Nanobody mutations at the interface with a Pseudomonas toxin 44 domain protein

Target, a bacterial toxin 44 domain-containing protein from Pseudomonas: MANPITPPGVSVDENMATAFHKKNVLKAGSAFMYSWFYTQVRNRGPWDYKQISKEYEAFGNFHYGAVGIAAGFSEEVLLRAAGLAQTRAGTDKPEFGRWWGDAPFGDDPVDQYWIKKGISYARFRNY

Starting binder, a nanobody (VHH) of 113 residues: QVQLQESGGGLVQPGGSLRLSCAASGTTTDLLGVGWYRQAPGKERELVASIFFFVFTTYAESVEGRFTISRDNVKNTLYLQMNSLKPEDTAMYYCRDIITNSWGQGTQVTVSS

Modelled complex:
């Protein structure tokens, strides 16, 4: 699968570093990290790249996974949170399951794929 | 390795209330995805209520409006407030850390005249 198209002026590596710095240098607490991260990735948040163009949807999921790992969240939390977000958007999902159940946790399998790629990227970068 | 301990179950009359508690202990748990499940005799275990990321709640249709899930971040404790109880709510109630797939031992709730 080809690399996802990246929005102009956006750096995954910079945003990973920002998230890592908050968690590990500034020692931000768990509640702050969860609130901050949600604010960044939510619909119409600064890191909701699919709102710019649908072509960035794959990048958005990749970015979410990568930055989420750098922020200190587990793969399990990130994948289930994406499923919860899909459920709250009101999508019909019998075949996608529930965020508290088995994969893909209520999320589109394509979105889960790109999130995992972002997770792998962050892990490769030693986050 | 989170350890979960439920309490607060008991016998109550229809229309009554109970508050279940689930105390979490262990080396590192934020309880980011937690829920209450129940299992009535002869039935499968079902999700009753859940809370994710401290704020996103889910309720089974059969309990919505009557049950409220909440948490105390300082005590690391999950609660289920059960109001307007019905005989159909009779079950063993379990708390679960969905992220780690950890379960408590359960607490019995019995609703009868």
């Amino acid at each position: 699968m080809a690399n996802p198209i990246t929005p102009p002026g956006v750096s995954v590596d910079e945003n990973m570093a920002t998230a890592f710095h908050k968690k590990n240098v500034l020692k931000a607490g768990s509640a702050f990290m969860y609130s901050w991260f949600y604010t960044q990735v939510r619909n119409r948040g600064p890191w909701d790249y699919k709102q710019i163009s649908k072509e960035y949807e794959a990048f958005g999921n990749f970015h979410y996974g990568a930055v989420g790992i750098a922020a200190g969240f587990s793969e399990e939390v990130l994948l289930r949170a994406a499923g919860l977000a899909q459920t709250r958007a009101g999508t019909d999902k019998p075949e996608f399951g529930r965020w508290w159940g088995d994969a893909p946790f209520g999320d589109d399998p394509v979105d889960q794929y790109w999130i995992k790629k972002g997770i792998s990227y962050a892990r490769f970068r030693n986050y | 390795q989170v350890q979960l301990q439920e309490s607060g179950g008991g016998l109550v009359q229809p229309g009554g209330s109970l508050r279940l508690s689930c105390a979490a202990s262990g080396t590192t748990t934020d309880l980011l995805g937690v829920g209450w499940y129940r299992q009535a005799p002869g039935k499968e275990r079902e999700l009753v209520a859940s809370i994710f990321f401290f704020v996103f709640t889910t309720y089974a249709e059969s309990v919505e409006g009557r049950f409220t899930i909440s948490r105390d971040n300082v005590k690391n404790t999950l609660y289920l407030q059960m109001n307007s109880l019905k005989p159909e709510d009779t079950a063993m109630y379990y708390c679960r850390d969905i992220i780690t797939n950890s379960w408590g031992q359960g607490t019995q709730v019995t609703v009868s005249s």

The site on the target combined helical residues (Lys23, Ser30, Ala31, Met33, Tyr34, Glu76, Val77, Arg80, Ala81, Leu84 and Arg88) with loop residues (Gly72, Phe73, Ser74, Trp99 and Trp100). All target–binder structures were modelled, and the outcomes were predicted from them rather than measured. Each design was made by mutating the incumbent, the best binder up to that point. Residues were numbered sequentially along each chain, not by an antibody scheme.

Design 1. L32Y+T58A placed an aromatic ring in CDR1 and shortened a side chain in CDR2. The starting binder had no reliable placement on the target, so neither old residue had assignable contacts. The design ranked worse and was discarded. Its placement was also uncertain, and the effects of the two mutations could not be separated.

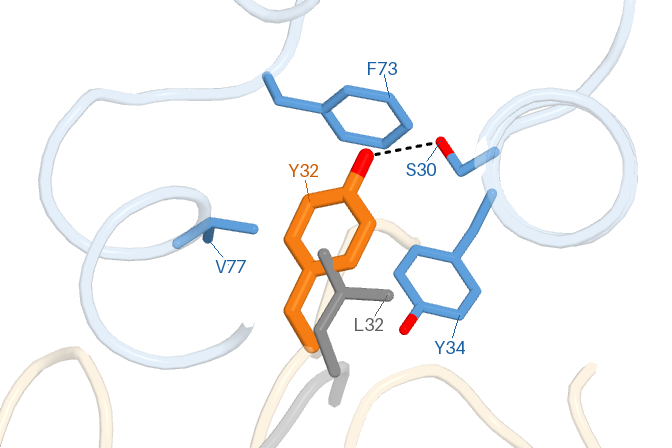
L32Y with target Ser30, Tyr34, Phe73 and Val77; close-ups show the old side chain in gray, the new one in orange and target residues in blue. In every panel, a dashed line is a polar contact in that particular model; some don't hold up in repeat predictions, and the text doesn't count them.

Design 2. I99H exchanged an aliphatic CDR3 residue, whose partners were unknown, for a ring capable of hydrogen bonding. The design was predicted to bind worse than the starting binder. No dependable binding mode emerged to explain why.

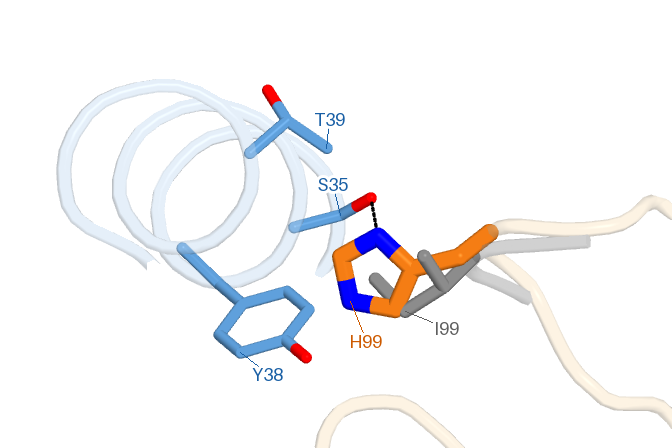
I99H with target Ser35, Tyr38 and Thr39, the old binder superimposed on the new pose.

Design 3. I99S put a small hydroxyl side chain in place of the same isoleucine. It ranked worse, and the starting binder remained the incumbent. The complex was again too uncertain to interpret.

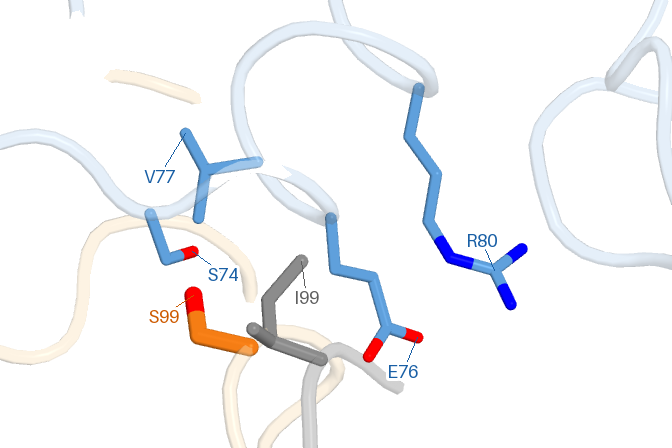
I99S with target Ser74, Glu76, Val77 and Arg80.

Design 4. T58A+I99H combined two previously tried mutations, in CDR2 and CDR3, at positions still without defined contacts. The design ranked better and became the incumbent, now with a well-defined pose. Binder Ala58 lay against target Trp99 and Trp100, while binder His99 contacted target Phe73, Ser74 and Val77 and made a backbone hydrogen bond to Ser74. Only T58A distinguished this design from design 2, so alanine helped when histidine was present, perhaps by fitting closely against the tryptophans. Since T58A had also appeared in design 1, its benefit seemed to depend on context.

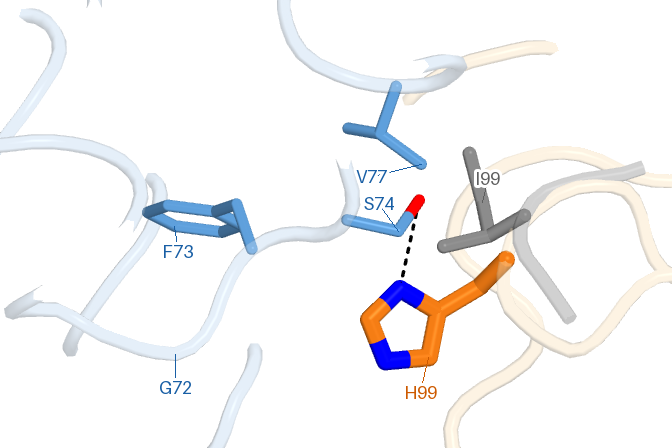
I99H with target Gly72, Phe73, Ser74 and Val77, the old binder superimposed on the new pose.

Design 5. I98G removed the CDR3 side chain that rested against target Glu76. The modelled interface deteriorated sharply, and the binder could no longer be placed reliably. Glycine probably cost both packing and rigidity, since a β-branched residue restrains a loop that glycine leaves flexible.

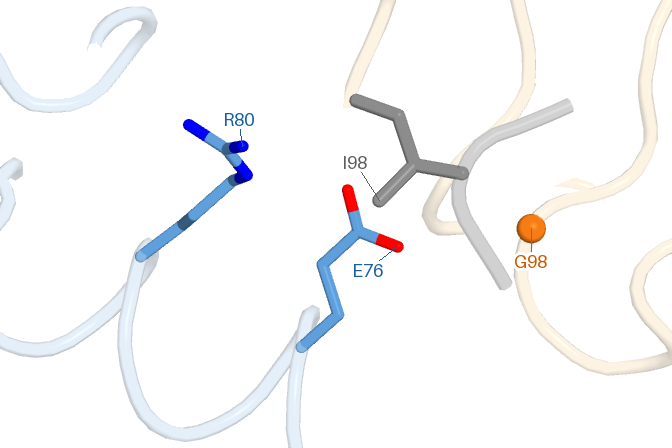
I98G with target Glu76 and Arg80.

Design 6. F56I+A58D altered two CDR2 residues: Phe56, which touched target Leu84, Arg88 and Trp99, and Ala58, which touched target Trp99 and Trp100. The pair ranked worse and left the pose unresolved. Losing a broad aromatic face or placing a carboxylate against the tryptophans could each have been responsible.

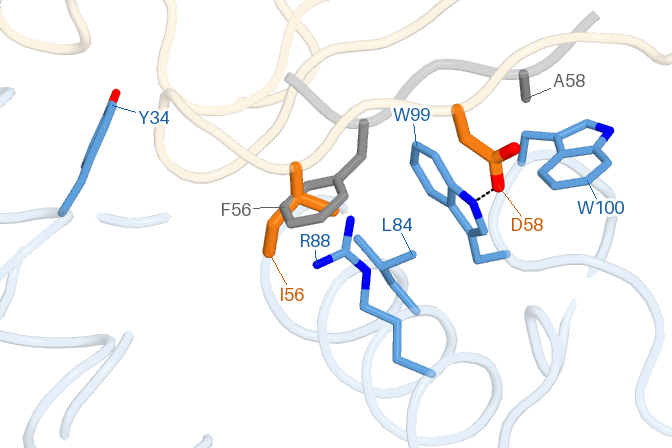
F56I+A58D with target Tyr34, Leu84, Arg88, Trp99 and Trp100.

Design 7. D30S shortened and neutralized a CDR1 aspartate that lay against target Ser30 and hydrogen-bonded to it. Predicted binding was worse, with no trustworthy placement. The binder's new serine may have been too short to maintain contact with that helix.

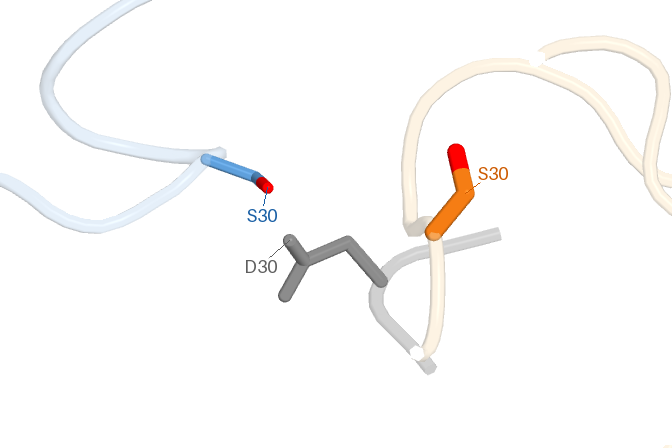
Binder mutation D30S with target Ser30.

Design 8. F52W enlarged a CDR2 ring seated among target Val77, Arg80, Ala81, Leu84 and Trp99. The design ranked worse, and its binding mode was uncertain. This largely nonpolar patch plausibly had room for a phenyl ring but not for the bulkier indole.

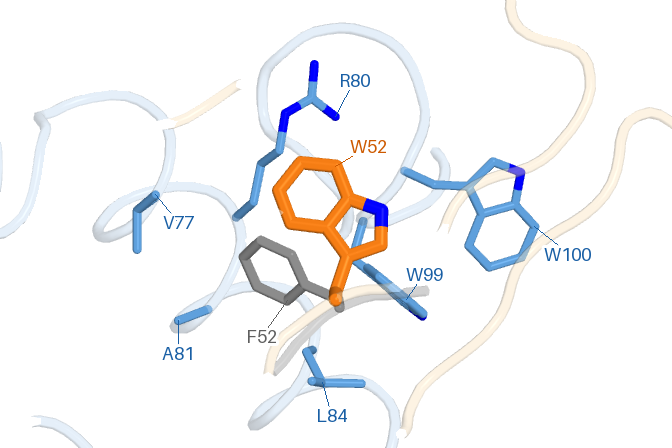
F52W with target Val77, Arg80, Ala81, Leu84, Trp99 and Trp100.

Design 9. F53W+F54S changed adjacent CDR2 residues. Binder Phe53 had contacted target Tyr34, Val77 and Ala81, whereas binder Phe54 had no consistent partner. The design was predicted to bind far worse and lacked a settled pose. Tryptophan may have crowded the target helices, or serine may have removed support for the loop; neither mutation was tested alone.

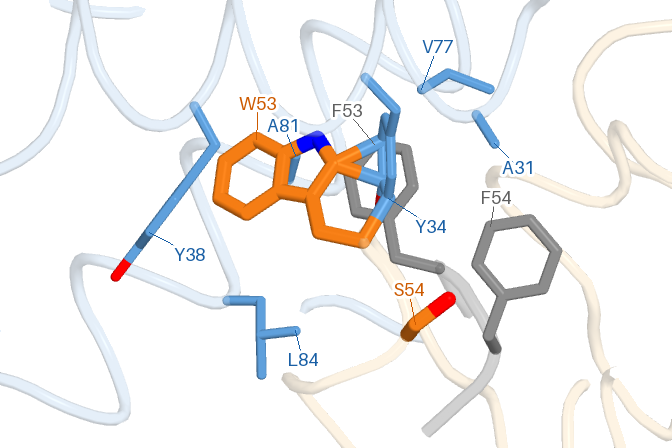
F53W+F54S with target Ala31, Tyr34, Tyr38, Val77, Ala81 and Leu84.

Design 10. D30Q replaced the CDR1 aspartate bonded to target Ser30 with a longer, neutral amide. The modelled interface deteriorated, and contacts could not be assigned. Hydrogen-bonding capacity alone appeared insufficient here, possibly because a flexible side chain was harder to hold against the target.

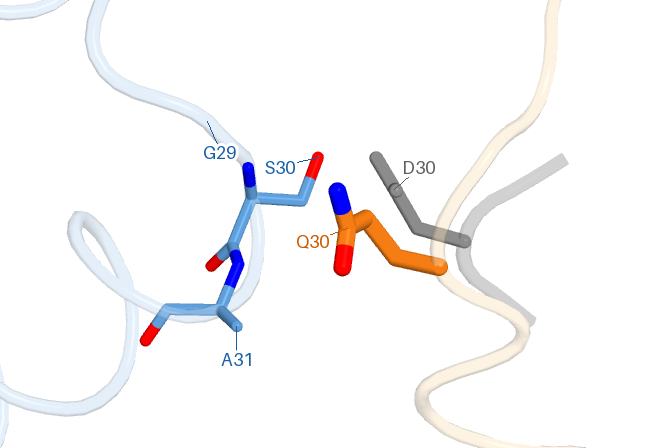
D30Q with target Gly29, Ser30 and Ala31, the variant superimposed on the earlier pose.

Design 11. R96L removed a CDR3 positive charge that formed a salt bridge with target Glu76 but also sat near the like charge of target Arg80. The design ranked far worse and lost its defined orientation. The salt bridge, which leucine could not form, probably mattered more than any relief from repulsion.

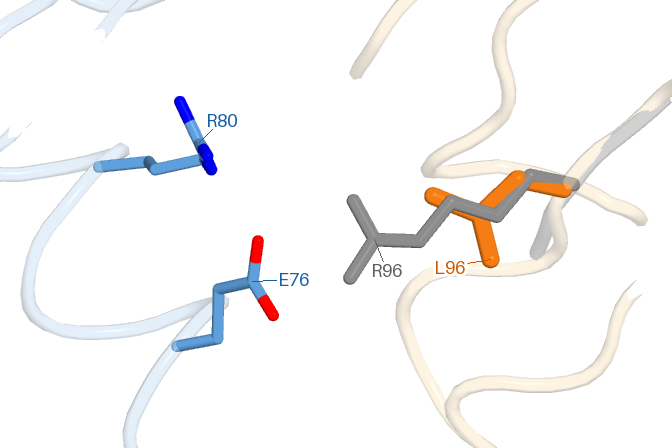
R96L with target Glu76 and Arg80, the variant superimposed on the earlier pose.

Design 12. L32N substituted a polar residue of similar size for the CDR1 leucine touching target Phe73. Predicted binding was much worse, and no reliable complex resulted. An amide, which is costly to strip of water, was likely a poor partner for the phenyl ring.

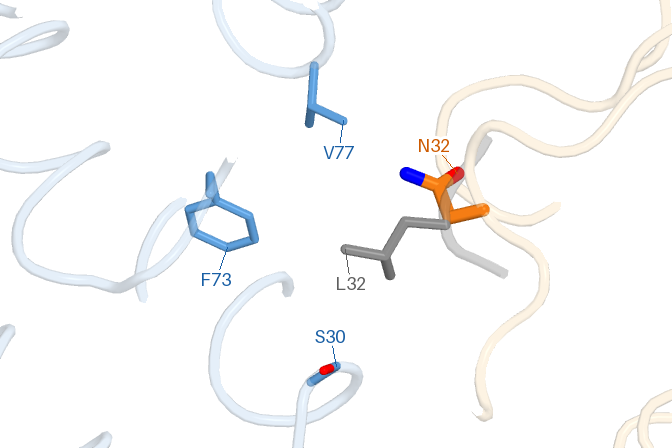
L32N with target Ser30, Phe73 and Val77, the variant superimposed on the earlier pose.

Design 13. L32I+F53G shifted the branch point of the CDR1 residue beside target Phe73 and deleted the CDR2 ring that met target Tyr34, Val77 and Ala81. The design ranked worse, with an indefinite pose. Lost packing and added flexibility at the glycine offered one explanation, but the altered shape at binder position 32 could also have contributed.

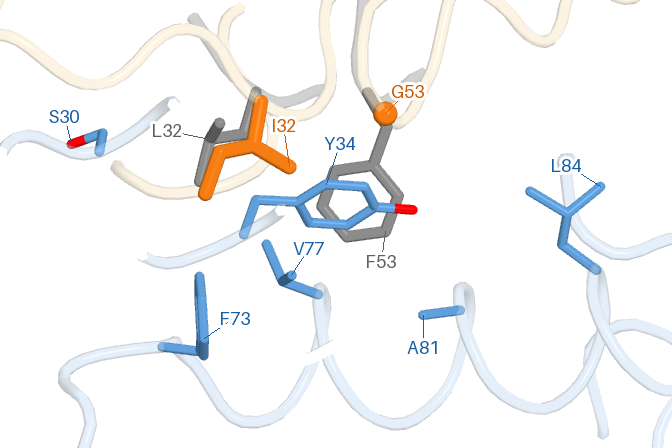
L32I+F53G with target Ser30, Tyr34, Phe73, Val77, Ala81 and Leu84.

Design 14. F52D introduced a carboxylate where the CDR2 phenylalanine had contacted target Val77, Arg80, Ala81, Leu84 and Trp99. The modelled interface deteriorated greatly, and the placement became unreliable. Any attraction to target Arg80 apparently failed to compensate for the lost ring and for a charge facing nonpolar residues. Together with design 8, this suggested that the position was sensitive to both size and polarity.

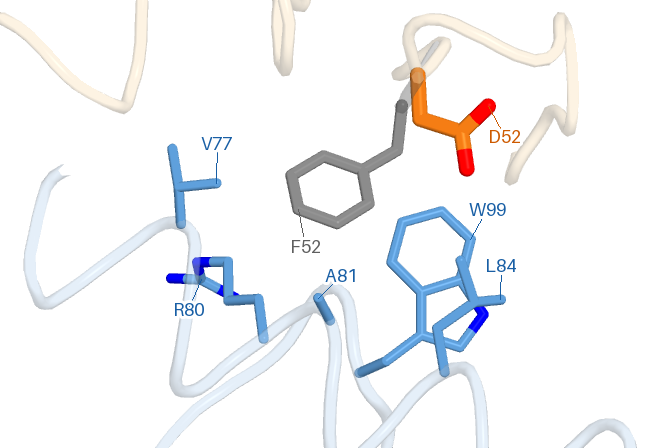
F52D with target Val77, Arg80, Ala81, Leu84 and Trp99, the variant superimposed on the earlier pose.

Design 15. S50M lengthened a CDR2 residue that only grazed target Trp99 and Trp100. The design ranked far better and replaced design 4 as the incumbent. Binder Met50 packed against both tryptophans. Its flexible, sulfur-containing side chain, well suited to aromatic surfaces, probably filled space that serine had left open.

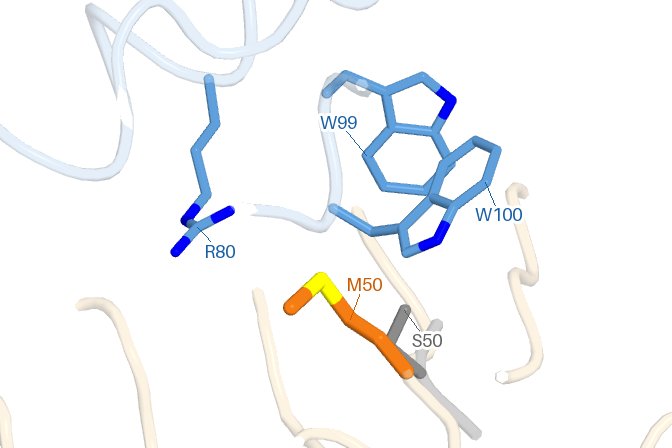
S50M with target Arg80, Trp99 and Trp100.

Design 16. D30Y put a large aromatic residue in place of the CDR1 aspartate that touched and hydrogen-bonded to target Ser30. Predicted binding was essentially unchanged, and the incumbent kept its aspartate. Binder Tyr30 lay against target Ala31 instead, so new packing may have offset the lost bond. A negative charge was evidently dispensable here, at least with binder Met50 present.

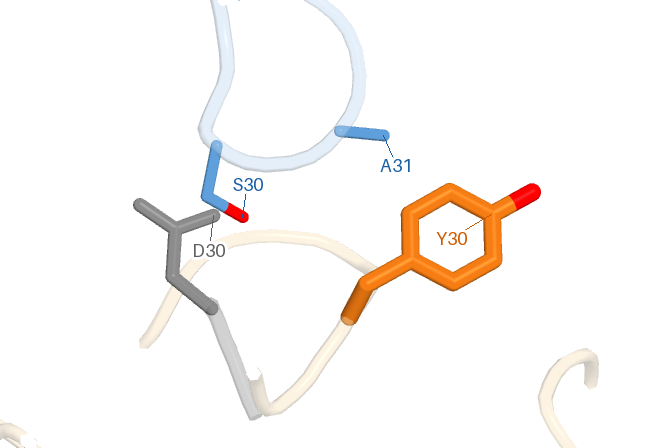
D30Y with target Ser30 and Ala31, the old binder superimposed on the new pose.

Design 17. I98T kept the β-branch of the CDR3 residue against target Glu76 but made it smaller and polar. The design ranked worse. Binder Thr98 still touched target Glu76 and gained a hydrogen bond to target Ser74, yet binder Met50 lost contact with target Trp100, and binder His99 with target Val77. The new bond seemed to come with a shift that cost more in packing elsewhere than it returned.

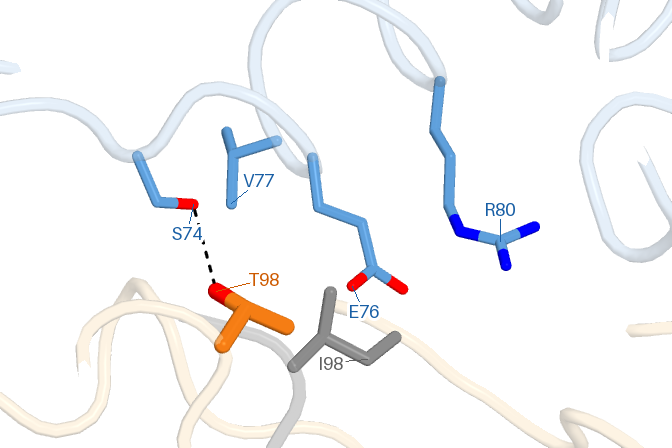
I98T with target Ser74, Glu76, Val77 and Arg80.

Design 18. F53L exchanged the CDR2 ring contacting target Tyr34, Val77 and Ala81 for a smaller hydrophobic side chain. The modelled interface improved, and the mutation was carried forward. Binder Leu53 retained only target Tyr34, which binder Phe54 now also reached, while binder Met50 lost contact with target Trp99. Leucine may have let the loop settle more favorably against the helix, although the contacts alone did not clearly explain the gain.

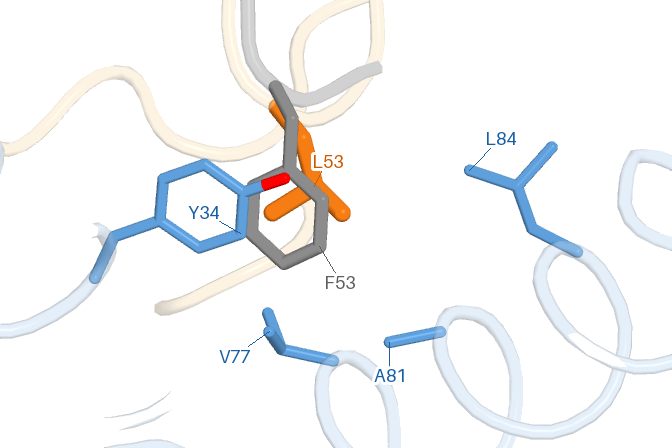
F53L with target Tyr34, Val77, Ala81 and Leu84.

Design 19. L32Y replaced the CDR1 leucine touching target Phe73 with a larger, aromatic residue. The design was predicted to bind better and became the incumbent. Binder Tyr32 kept the contact with target Phe73 and extended to target Ser30 and Val77, so the ring probably helped by covering more of the site. The same mutation had been part of a worse-ranked pair in design 1, suggesting that its value depended on the rest of the binder.

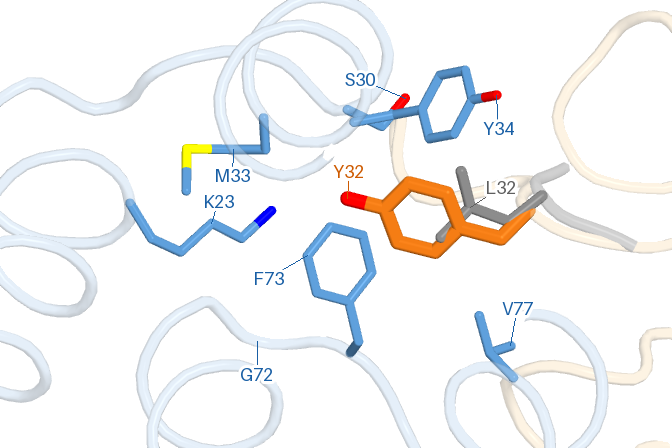
L32Y with target Lys23, Ser30, Met33, Tyr34, Gly72, Phe73 and Val77.

Design 19 was the best overall. It carried L32Y+S50M+F53L+T58A+I99H, ranked far better than the starting binder and had a confidently modelled interface.

Final binder sequence: QVQLQESGGGLVQPGGSLRLSCAASGTTTDLYGVGWYRQAPGKERELVAMIFLFVFTAYAESVEGRFTISRDNVKNTLYLQMNSLKPEDTAMYYCRDIHTNSWGQGTQVTVSS

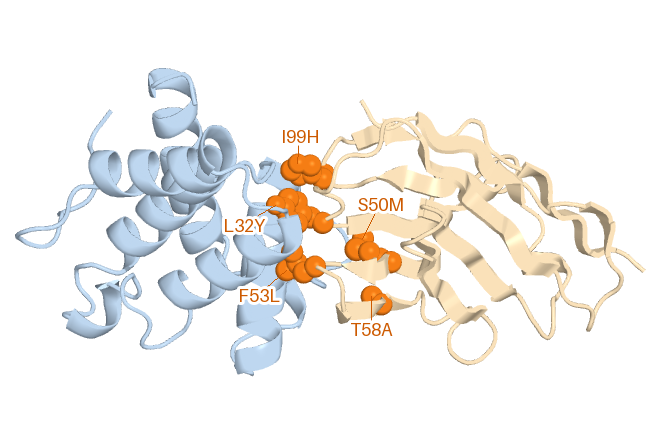
The whole final complex, with the target in pale blue, the binder in pale orange and the side chains that differ from the start as orange spheres.

Against this target, the predictions favored a hydrophobic CDR2 face with closely matched side-chain sizes. Binder Phe52 and Phe56 covered the target helix from Val77 to Arg88, along with target Trp99. The target's tryptophan loop suited a long nonpolar methionine at binder position 50 and a small alanine at 58, with framework Leu47 also touching target Trp100. At binder position 53, leucine was preferred to phenylalanine, and it shared target Tyr34 with binder Phe54.

Around this core, the predictions favored a positive charge at binder position 96 to pair with target Glu76, and a branched hydrophobic residue at 98. Binder His99, adopted together with Ala58, combined packing against target Phe73 and Val77 with hydrogen bonds to target Ser74. In CDR1, tyrosine was preferred at position 32 once the rest of the interface was established. Binder position 30 accepted tyrosine or aspartate, the latter forming a salt bridge with target Lys23 in the final model.

The predictions disfavored, in the binder, a charge or a larger ring at 52, asparagine at 32, serine or glutamine at 30, loss of the arginine at 96, and glycine or threonine at 98. Overall, they favored filling nonpolar space while keeping the salt bridge to target Glu76, and did not reward an added hydrogen bond that came at the expense of packing.